The target is an inorganic diphosphatase from Bacillota: MTSKQSIQKTQLSKTKKHTLKVTIDRPIGYTDKFGNVYPLNYGFVEGVIGGDGEEQDVYVLSRKISEPIDTFQGDLIAVITRNDDVEDKWVVAAPNENFTIEEIREKVHFIEQYFDSEIKLI

The starting binder is a nanobody: ELQLVESGGGLVQAGGSLTVSCAASGFTFSIAIMGWSRQAPGKERELVAYINNNGKTNYEDTVKGRFTISRDNAKNTLYLQMNSLKPEDTAMYYCARLDPPDDGREYWGQGTQVTVSG

Here is the predicted structure of the unmutated complex.
């Protein structure tokens, strides 16, 4: 397969809830090489390839979980499209939790401030 | 479409100075984290310096005090002023737009060669 035809686009069909298992590789408190301290858990969905050829990156949101974690299971609630990048970022939230676009924007601003991006609710 | 075009490389004697430039287009330059990477023959590419969207800078230890990264947001141009050049600074220098979540996922130009002769 030379095409990066995304499995996630097929899985985003008519249903509103897309339950996903996220592996966290940048937990709350992680400091990257640019000095950003992560205020949320960040990771990827195994087996789903994003626009950059790597596994699909995910911001994890939860009103209940405020500590670093290794894995997370929740619902896909939004896609962040970067107008100046080849890849999207996904937002996965705890089951039965809802977030507005403005709440999502605030939570992801620590990174998304560096990109021209739009948030689309699922 | 994103484009990064480096220029200003060349041959310089040890102890000399050189400024390389990068013209950027296809993205909002003023909000991006920008950097310079270099790759010497037989070595891995390494980040030499970066500059945040608010002007904060960071440098690899071996170039601190000798190199200065700067940006001109009005001209969409990134600069690297290199002073007190050493033969070990010989490398291809790449302009990069940096992506913090992906650590190693950078958008690169074609590079400009800097050769420092002793």
């Amino acid at each position: 397969m030379t095409s990066k035809q995304s499995i996630q686009k097929t899985q985003l069909s008519k249903t509103k809830k897309h339950t996903l298992k996220v592996t966290i590789d940048r937990p709350i408190g992680y400091t990257d090489k640019f000095g950003n301290v992560y205020p949320l858990n960040y990771g990827f969905v195994e087996g789903v390839i994003g626009g950059d050829g790597e596994e699909q990156d995910v911001y994890v949101l939860s009103r209940k979980i405020s500590e670093p974690i290794d894995t997370f299971q929740g619902d896909l609630i939004a896609v962040i499209t970067r107008n100046d990048d080849v890849e999207d970022k996904w937002v996965v939230a705890a089951p039965n939790e809802n977030f507005t676009i403005e709440e999502i924007r605030e939570k992801v601003h620590f990174i998304e401030q560096y990109f021209d991006s739009e948030i689309k609710l699922i | 479409e994103l484009q990064l075009v480096e220029s200003g490389g060349g041959l310089v004697q040890a102890g000399g100075s050189l400024t390389v430039s990068c013209a950027a287009s296809g993205f909002t330059f003023s909000i991006a984290i920008m950097g310079w990477s270099r790759q010497a023959p037989g070595k891995e590419r390494e980040l030499v310096a970066y500059i945040n969207n608010n002007g904060k800078t960071n440098y690899e230890d071996t170039v601190k005090g000798r190199f200065t990264i700067s940006r001109d947001n009005a001209k969409n141009t990134l600069y690297l002023q290199m002073n007190s050049l050493k033969p070990e600074d010989t490398a291809m220098y790449y302009c990069a737009r940096l992506d913090p979540p992906d650590d190693g996922r950078e958008y690169w130009g074609q590079g400009t060669q800097v050769t420092v002769s002793g």

The site combines aromatic and hydrophobic target residues (Phe34, Tyr42, Ile111, Tyr114, Phe115) with basic ones (Arg26, Arg82, Lys89) and acidic ones (Asp52, Asp84, Asp85, Glu87). Numbering runs sequentially along each chain, without an antibody scheme. All structures here are computational predictions, and outcomes come from scoring their interfaces rather than from measurement.

## Variant 1: N52K

Problem: Binder Asn52, in CDR2, has no consistent contact with the target. What does N52K do?

Solution: Predicted binding is improved. Lysine hydrogen-bonds to the target's Phe34 backbone, Asn36 and Tyr114, and rests against Tyr114. Its length probably bridges a gap that asparagine cannot. N52K is carried forward.

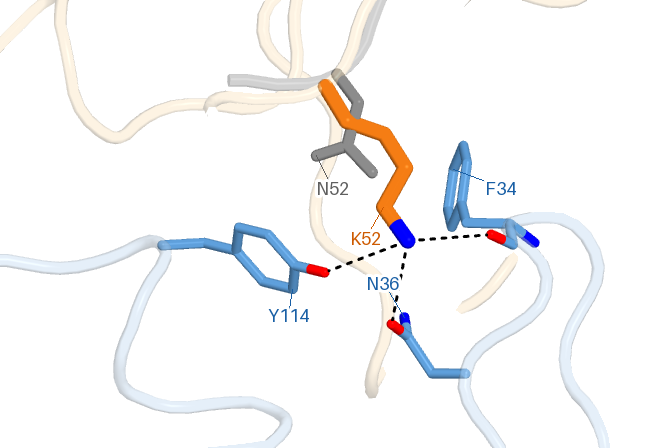
N52K, with the old side chain in gray, the new in orange, and target Phe34, Asn36 and Tyr114 in blue. Throughout, dashed lines are the polar contacts of just the one model drawn; a bond that most other predictions lack is treated as absent in the text.

## Variant 2: P100W/E106I

Problem: How does P100W/E106I, placing two large hydrophobic residues in CDR3, fare?

Solution: It scores far below the best design so far. Binder Pro100 normally nestles among target Phe34, Ile111, Tyr114 and Phe115, while binder Glu106 only grazes target Lys33. The variant cannot be placed reliably, so its contacts are unknown, and neither mutation can be blamed alone.

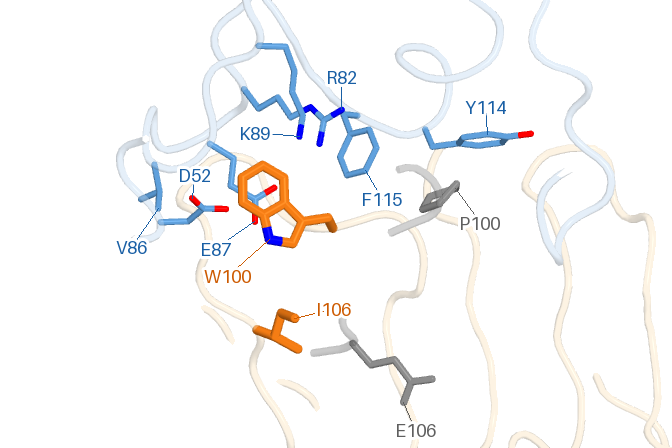
P100W/E106I laid onto the earlier pose, with target Arg82, Glu87, Tyr114 and Phe115.

## Variant 3: R105Y

Problem: Binder Arg105, in CDR3, forms salt bridges with target Asp52 and Glu87. What follows from R105Y?

Solution: Predicted binding is essentially unchanged. Tyrosine finds no lasting partner, while binder Thr28 gains a hydrogen bond to target Asp116 and binder Glu106 nears the like-charged target Asp85. The salt bridges appear dispensable, but the mutation is not kept.

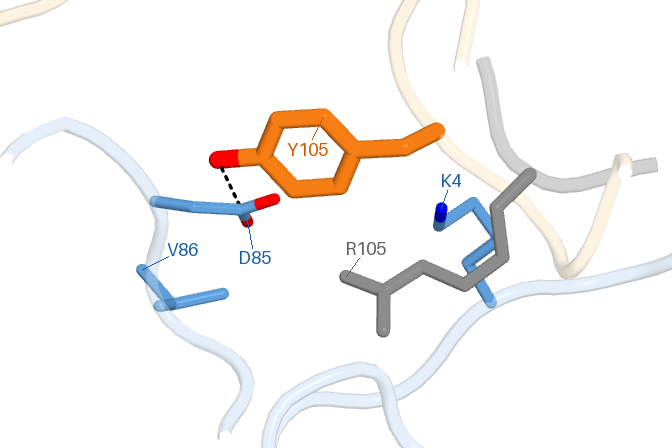
R105Y, with the old binder laid onto the new pose, beside target Lys4, Asp85 and Val86.

## Variant 4: T28R

Problem: Does T28R, adding a positive charge to CDR1, make a difference?

Solution: The variant scores about level with the best design so far. Threonine only brushes target Asp116. Arginine lies against it but forms no salt bridge, which may be why the opposite charges bring no gain. Binder Thr28 stays.

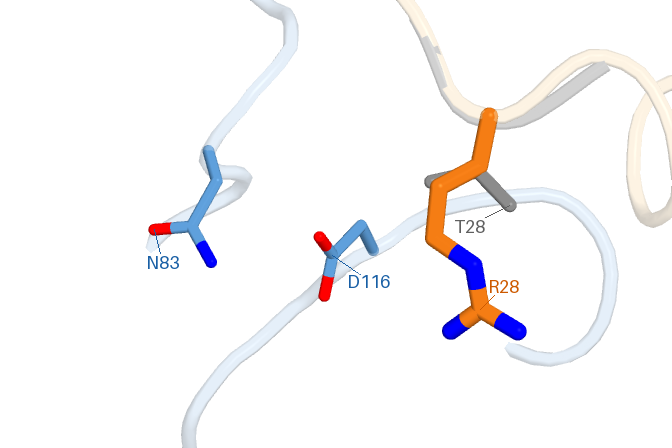
T28R beside target Asn83 and Asp116.

## Variant 5: N53M

Problem: Binder Asn53, in CDR2, leans on target Tyr114. How does the more hydrophobic N53M compare?

Solution: It is a far poorer predicted binder. Methionine often suits aromatic neighbors, yet no trustworthy arrangement of the complex emerges, so contacts cannot explain the drop. Asparagine stays.

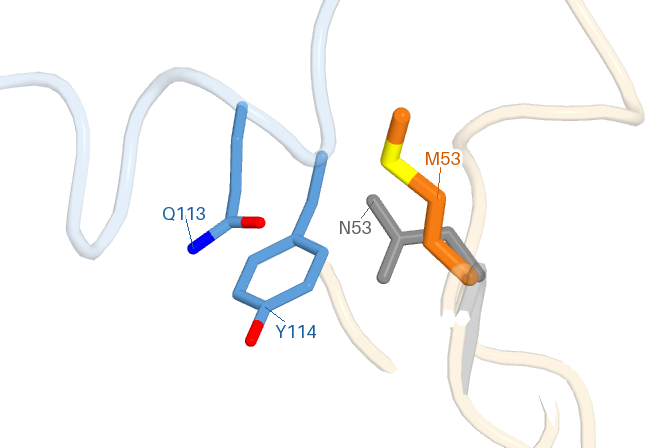
N53M laid onto the earlier pose, with target Gln113 and Tyr114.

## Variant 6: P100W

Problem: What does the CDR3 mutation P100W do by itself?

Solution: Predicted binding is weaker. Tryptophan keeps target Ile111 and Tyr114, touches Asn36 and hydrogen-bonds to Asp32, but gives up proline's contacts with Phe34 and Phe115 and its backbone bond to Arg26. Binder Ile33, Tyr50 and Lys52 also lose contacts, suggesting that the bulky ring unsettles its neighbors. The loss is smaller than with P100W/E106I, so E106I probably added to that one.

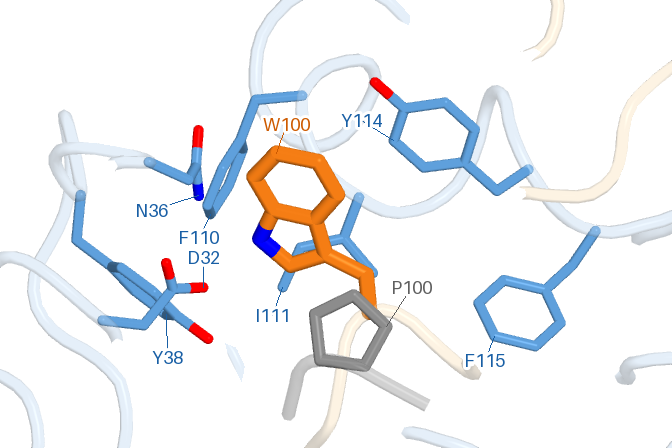
P100W among target Asp32, Asn36, Ile111, Tyr114 and Phe115.

## Variant 7: P100G

Problem: What about P100G, which removes that side chain altogether?

Solution: Predicted binding is greatly reduced, and the model settles on no dependable pose. Glycine likely sacrifices both proline's fit against the target's aromatic rings and the stiffness it lends CDR3. Proline stays.

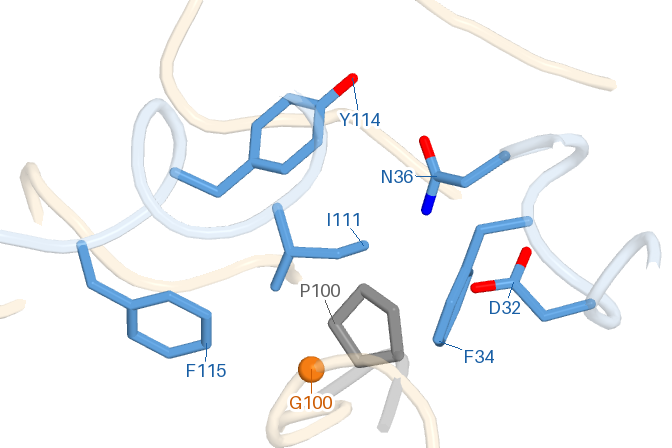
P100G with target Phe34, Ile111, Tyr114 and Phe115.

## Variant 8: Y50M/R105K

Problem: Y50M/R105K removes a CDR2 ring and swaps one positive CDR3 residue for another. What is the result?

Solution: The pair is far inferior by the score. Beforehand, binder Tyr50 touches target Phe34 and bonds to the Lys33 backbone, while binder Arg105 pairs with target acids. The new pose is too uncertain to read. The tolerance of R105Y casts suspicion on Y50M, but neither mutation is tested alone.

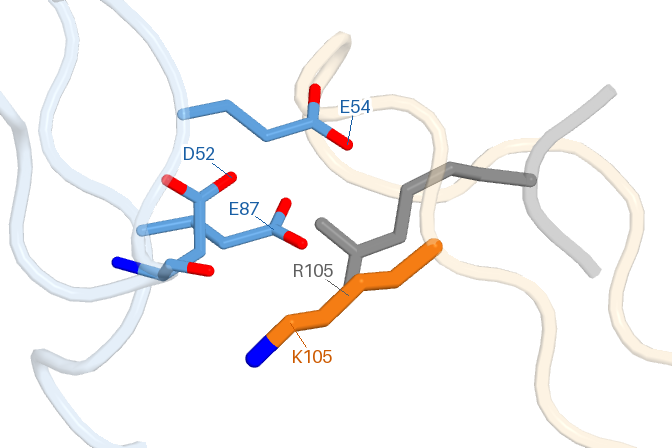
R105K, with the variant laid onto the earlier pose, near target Asp52, Glu54 and Glu87.

## Variant 9: N53H

Problem: How does a polar ring in CDR2, from N53H, perform?

Solution: It scores below the best design so far. Histidine keeps asparagine's contact with target Tyr114 and adds a hydrogen bond to Gln113, while binder Lys52 shifts its packing from target Tyr114 to Phe34. That shift may outweigh the new bond, though the contacts leave the cause unclear.

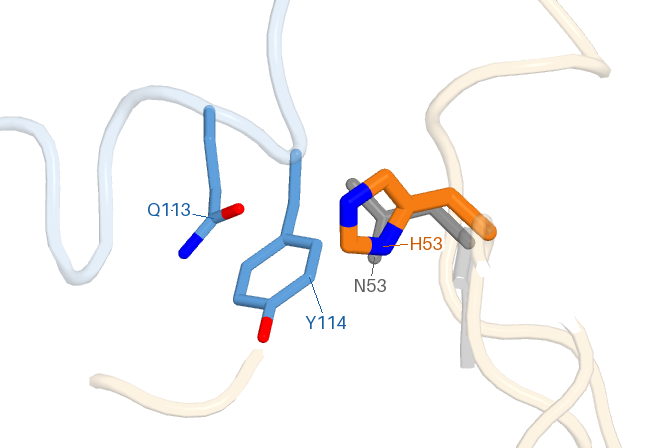
N53H beside target Gln113 and Tyr114.

## Variant 10: D102A

Problem: Binder Asp102, in CDR3, sits near the like charges of target Asp52, Asp57 and Glu87. What does D102A do?

Solution: Predicted binding is reduced. The nanobody adopts a different pose, with alanine against target Asp25, Tyr42, Gly43 and Phe44 and its backbone bonded to Asp57. Removing an apparent repulsion need not help when the whole binder moves.

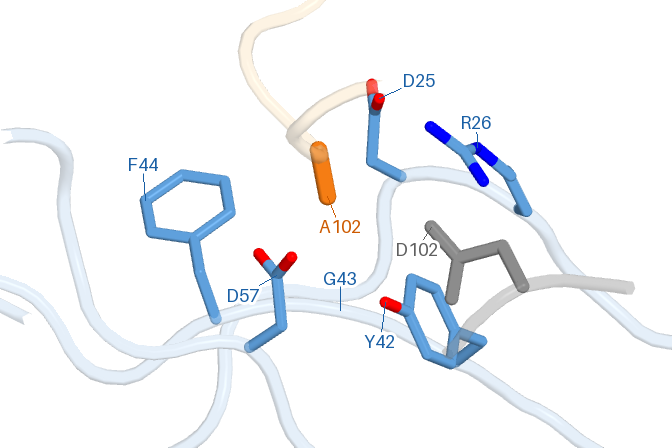
D102A, with the old binder laid onto the new pose, near target Asp25, Tyr42, Phe44 and Asp57.

## Variant 11: D102Y

Problem: Does D102Y, a large neutral replacement at the same position, behave differently?

Solution: This is a much poorer predicted binder, with no credible placement on the target. Both small and large replacements lose ground, so aspartate may support the loop in a way its contacts do not reveal. It stays.

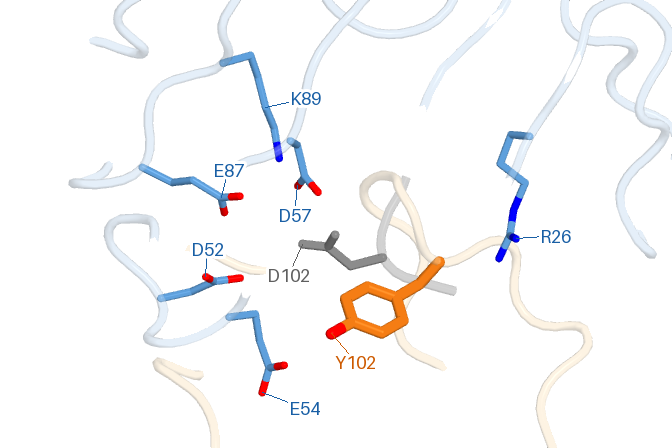
D102Y with target Arg26, Asp52, Asp57, Glu87 and Lys89.

## Variant 12: I33L/D99I

Problem: I33L/D99I reshapes a CDR1 side chain and removes a CDR3 charge. How does it compare?

Solution: It is superior by the score, and both mutations are carried forward. Binder Leu33 touches target Phe34 and Tyr114, as isoleucine did. Binder Ile99 stays against target Phe115, shedding both a salt bridge to Arg82 and a repulsion with Glu87. A nonpolar residue plausibly suits that ring, but the credit cannot be divided. Nearby, binder Tyr50 moves its hydrogen bond from the backbone of target Lys33 to that of Phe34.

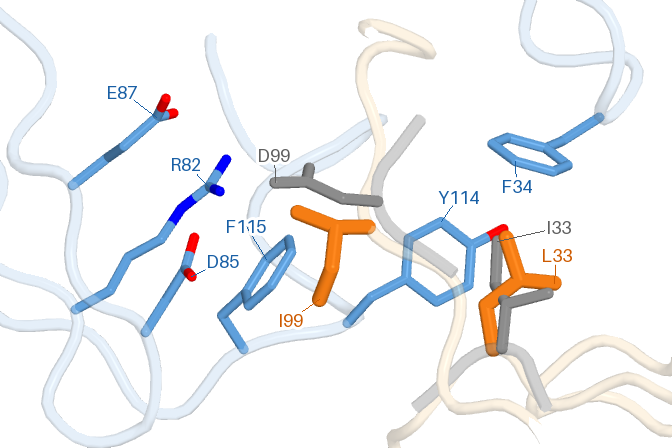
I33L/D99I with target Phe34, Arg82, Glu87, Tyr114 and Phe115.

## Variant 13: Y50W

Problem: What happens when Y50W enlarges the CDR2 ring?

Solution: Predicted binding is about the same. Tryptophan still meets target Phe34 but loses tyrosine's bond to its backbone, while binder Lys52 gains one to target Asn36. Aromatic contact may be what matters here. Tyrosine is retained.

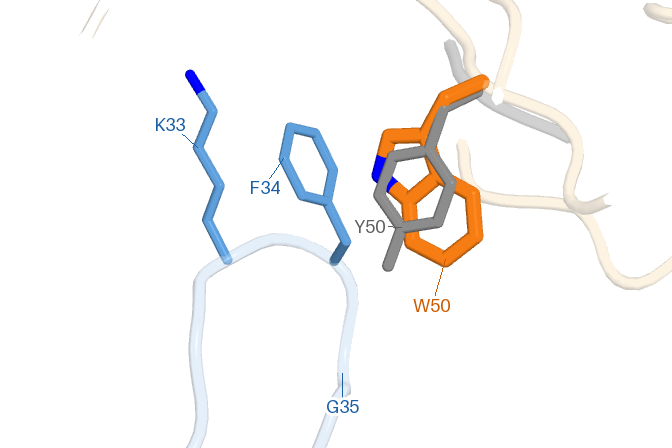
Y50W beside target Lys33, Phe34 and Gly35.

## Variant 14: I31Y/K52V

Problem: How does I31Y/K52V, with a ring in CDR1 and a shorter side chain in CDR2, fare?

Solution: Predicted binding is much weaker. Binder Tyr31 keeps isoleucine's contacts with target Tyr114 and Phe115 and adds Asp116. Binder Val52 loses lysine's bond to the target Phe34 backbone and scarcely reaches Tyr114. Binder Arg97 also loses its bond to the target Tyr114 backbone. Losing lysine is a plausible cause, given N52K, but I31Y may contribute.

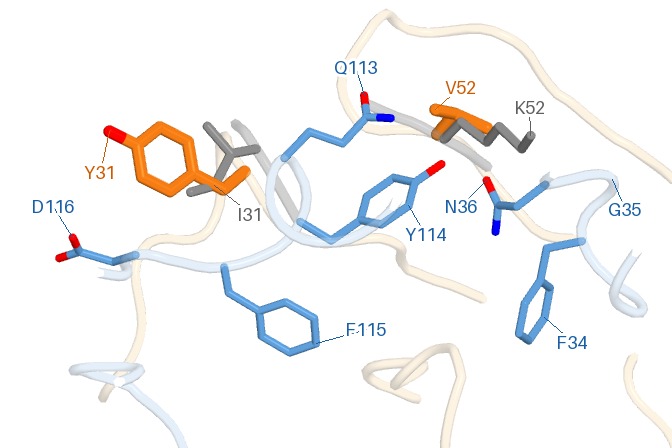
I31Y/K52V with target Phe34, Tyr114, Phe115 and Asp116.

## Variant 15: P101D

Problem: Binder Pro101, in CDR3, rests against target Arg26, Tyr38 and Tyr42. What does P101D do?

Solution: It gives a better predicted binder and is carried forward. Aspartate forms salt bridges with target Arg82 and Lys89, hydrogen-bonds to Tyr42 and touches Ile111. These gains apparently outweigh the like charge of nearby target Glu112. The backbone of binder Pro100 also regains its bond to target Arg26.

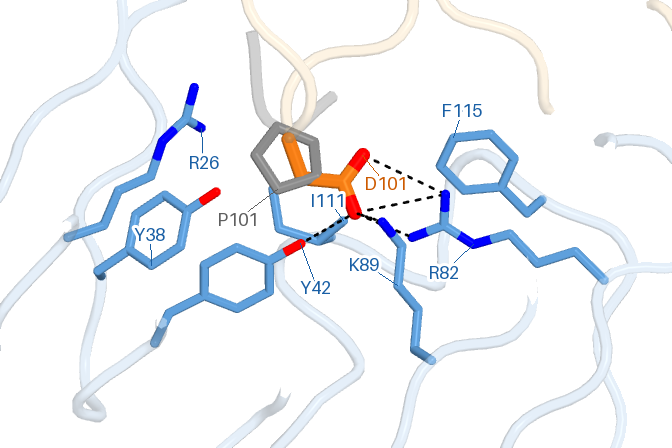
P101D among target Arg26, Tyr42, Arg82, Lys89 and Ile111.

## Variant 16: P100W

Problem: With both neighbors in CDR3 now changed, how does P100W perform?

Solution: It scores far below the best design so far. Tryptophan contacts target Phe34, Asn36, Ile111 and Tyr114, but again loses Phe115 and the backbone bond to Arg26. Binder Arg97 also leaves target Phe115, and binder Asp101 and Asp102 approach target acids. The compact proline still seems the better fit.

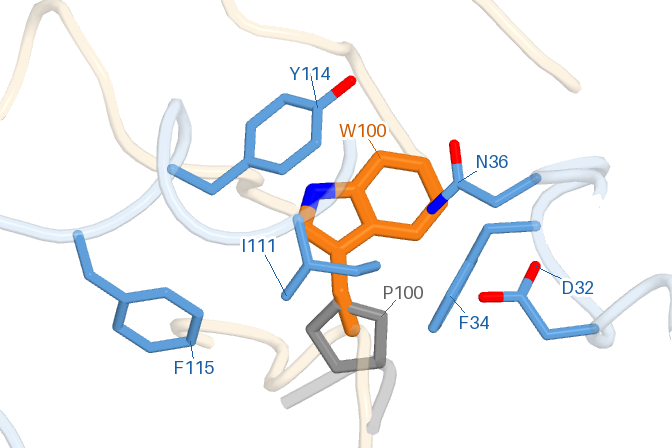
P100W with target Phe34, Asn36, Ile111, Tyr114 and Phe115.

## Variant 17: L98I

Problem: Does moving a branch point in CDR3, through L98I, matter?

Solution: Predicted binding is effectively unchanged. Either isomer touches target Phe34, suggesting that this hydrophobic contact tolerates some change in shape. Binder Leu98 stays.

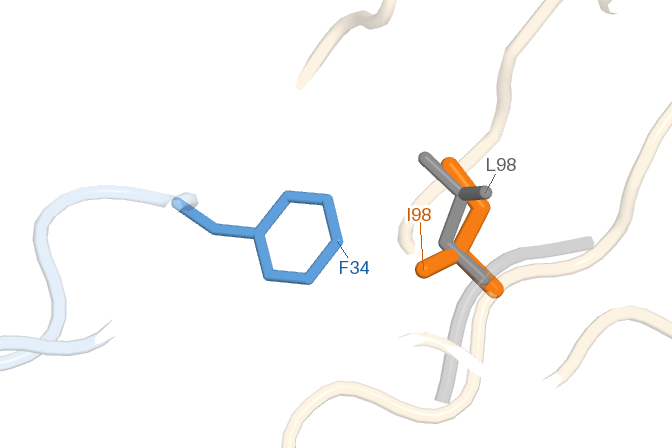
L98I beside target Phe34.

## Variant 18: D101L

Problem: What happens when D101L trades a CDR3 acid for a hydrophobic residue of similar shape?

Solution: The variant is inferior by the score. Leucine lies against target Tyr38, Tyr42, Tyr59 and Ile111, and its backbone bonds to Arg26. That apparently cannot replace aspartate's salt bridges to target Arg82 and Lys89 and its hydrogen bond to Tyr42. Aspartate stays.

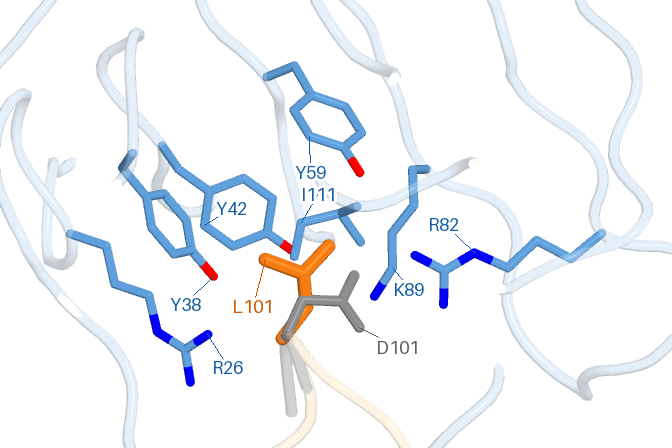
D101L among target Tyr38, Tyr42, Tyr59, Arg82 and Lys89.

## What this target wants

The best design overall carries I33L/N52K/D99I/P101D and scores far above the start, with a confidently predicted interface: ELQLVESGGGLVQAGGSLTVSCAASGFTFSIALMGWSRQAPGKERELVAYIKNNGKTNYEDTVKGRFTISRDNAKNTLYLQMNSLKPEDTAMYYCARLIPDDDGREYWGQGTQVTVSG

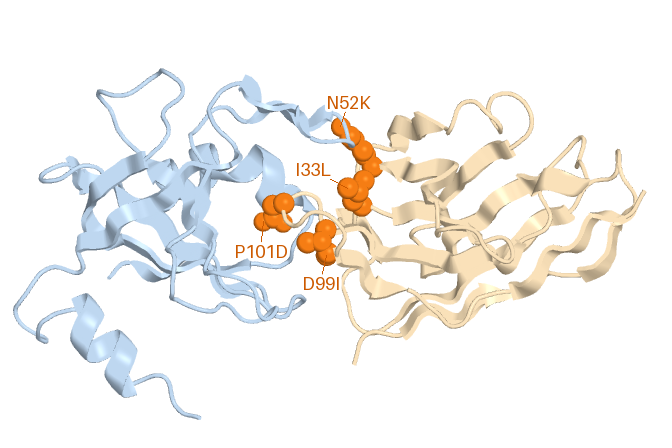
The final complex, with the target pale blue, the binder pale orange and the mutated side chains as orange spheres.

The predictions favor hydrophobic cover for target Phe34, Tyr114 and Phe115, supplied by binder Ile31, Leu33, Leu98, Ile99 and Pro100, plus an aromatic ring at position 50. Proline at 100 is preferred over both tryptophan and glycine.

Around that core, they favor well-placed polar groups. Binder Lys52 reaches the target Phe34 backbone, and binder Asp101 pairs with target Arg82 and Lys89. Binder Arg97 and Asp103 form salt bridges with target Asp84 and Arg26, respectively, though neither is varied.

The predictions argue against methionine or histidine at binder position 53, leucine at 101, and alanine or tyrosine at 102, despite that aspartate's acidic surroundings. The single mutations tried at binder positions 28, 50, 98 and 105 make little difference to predicted binding.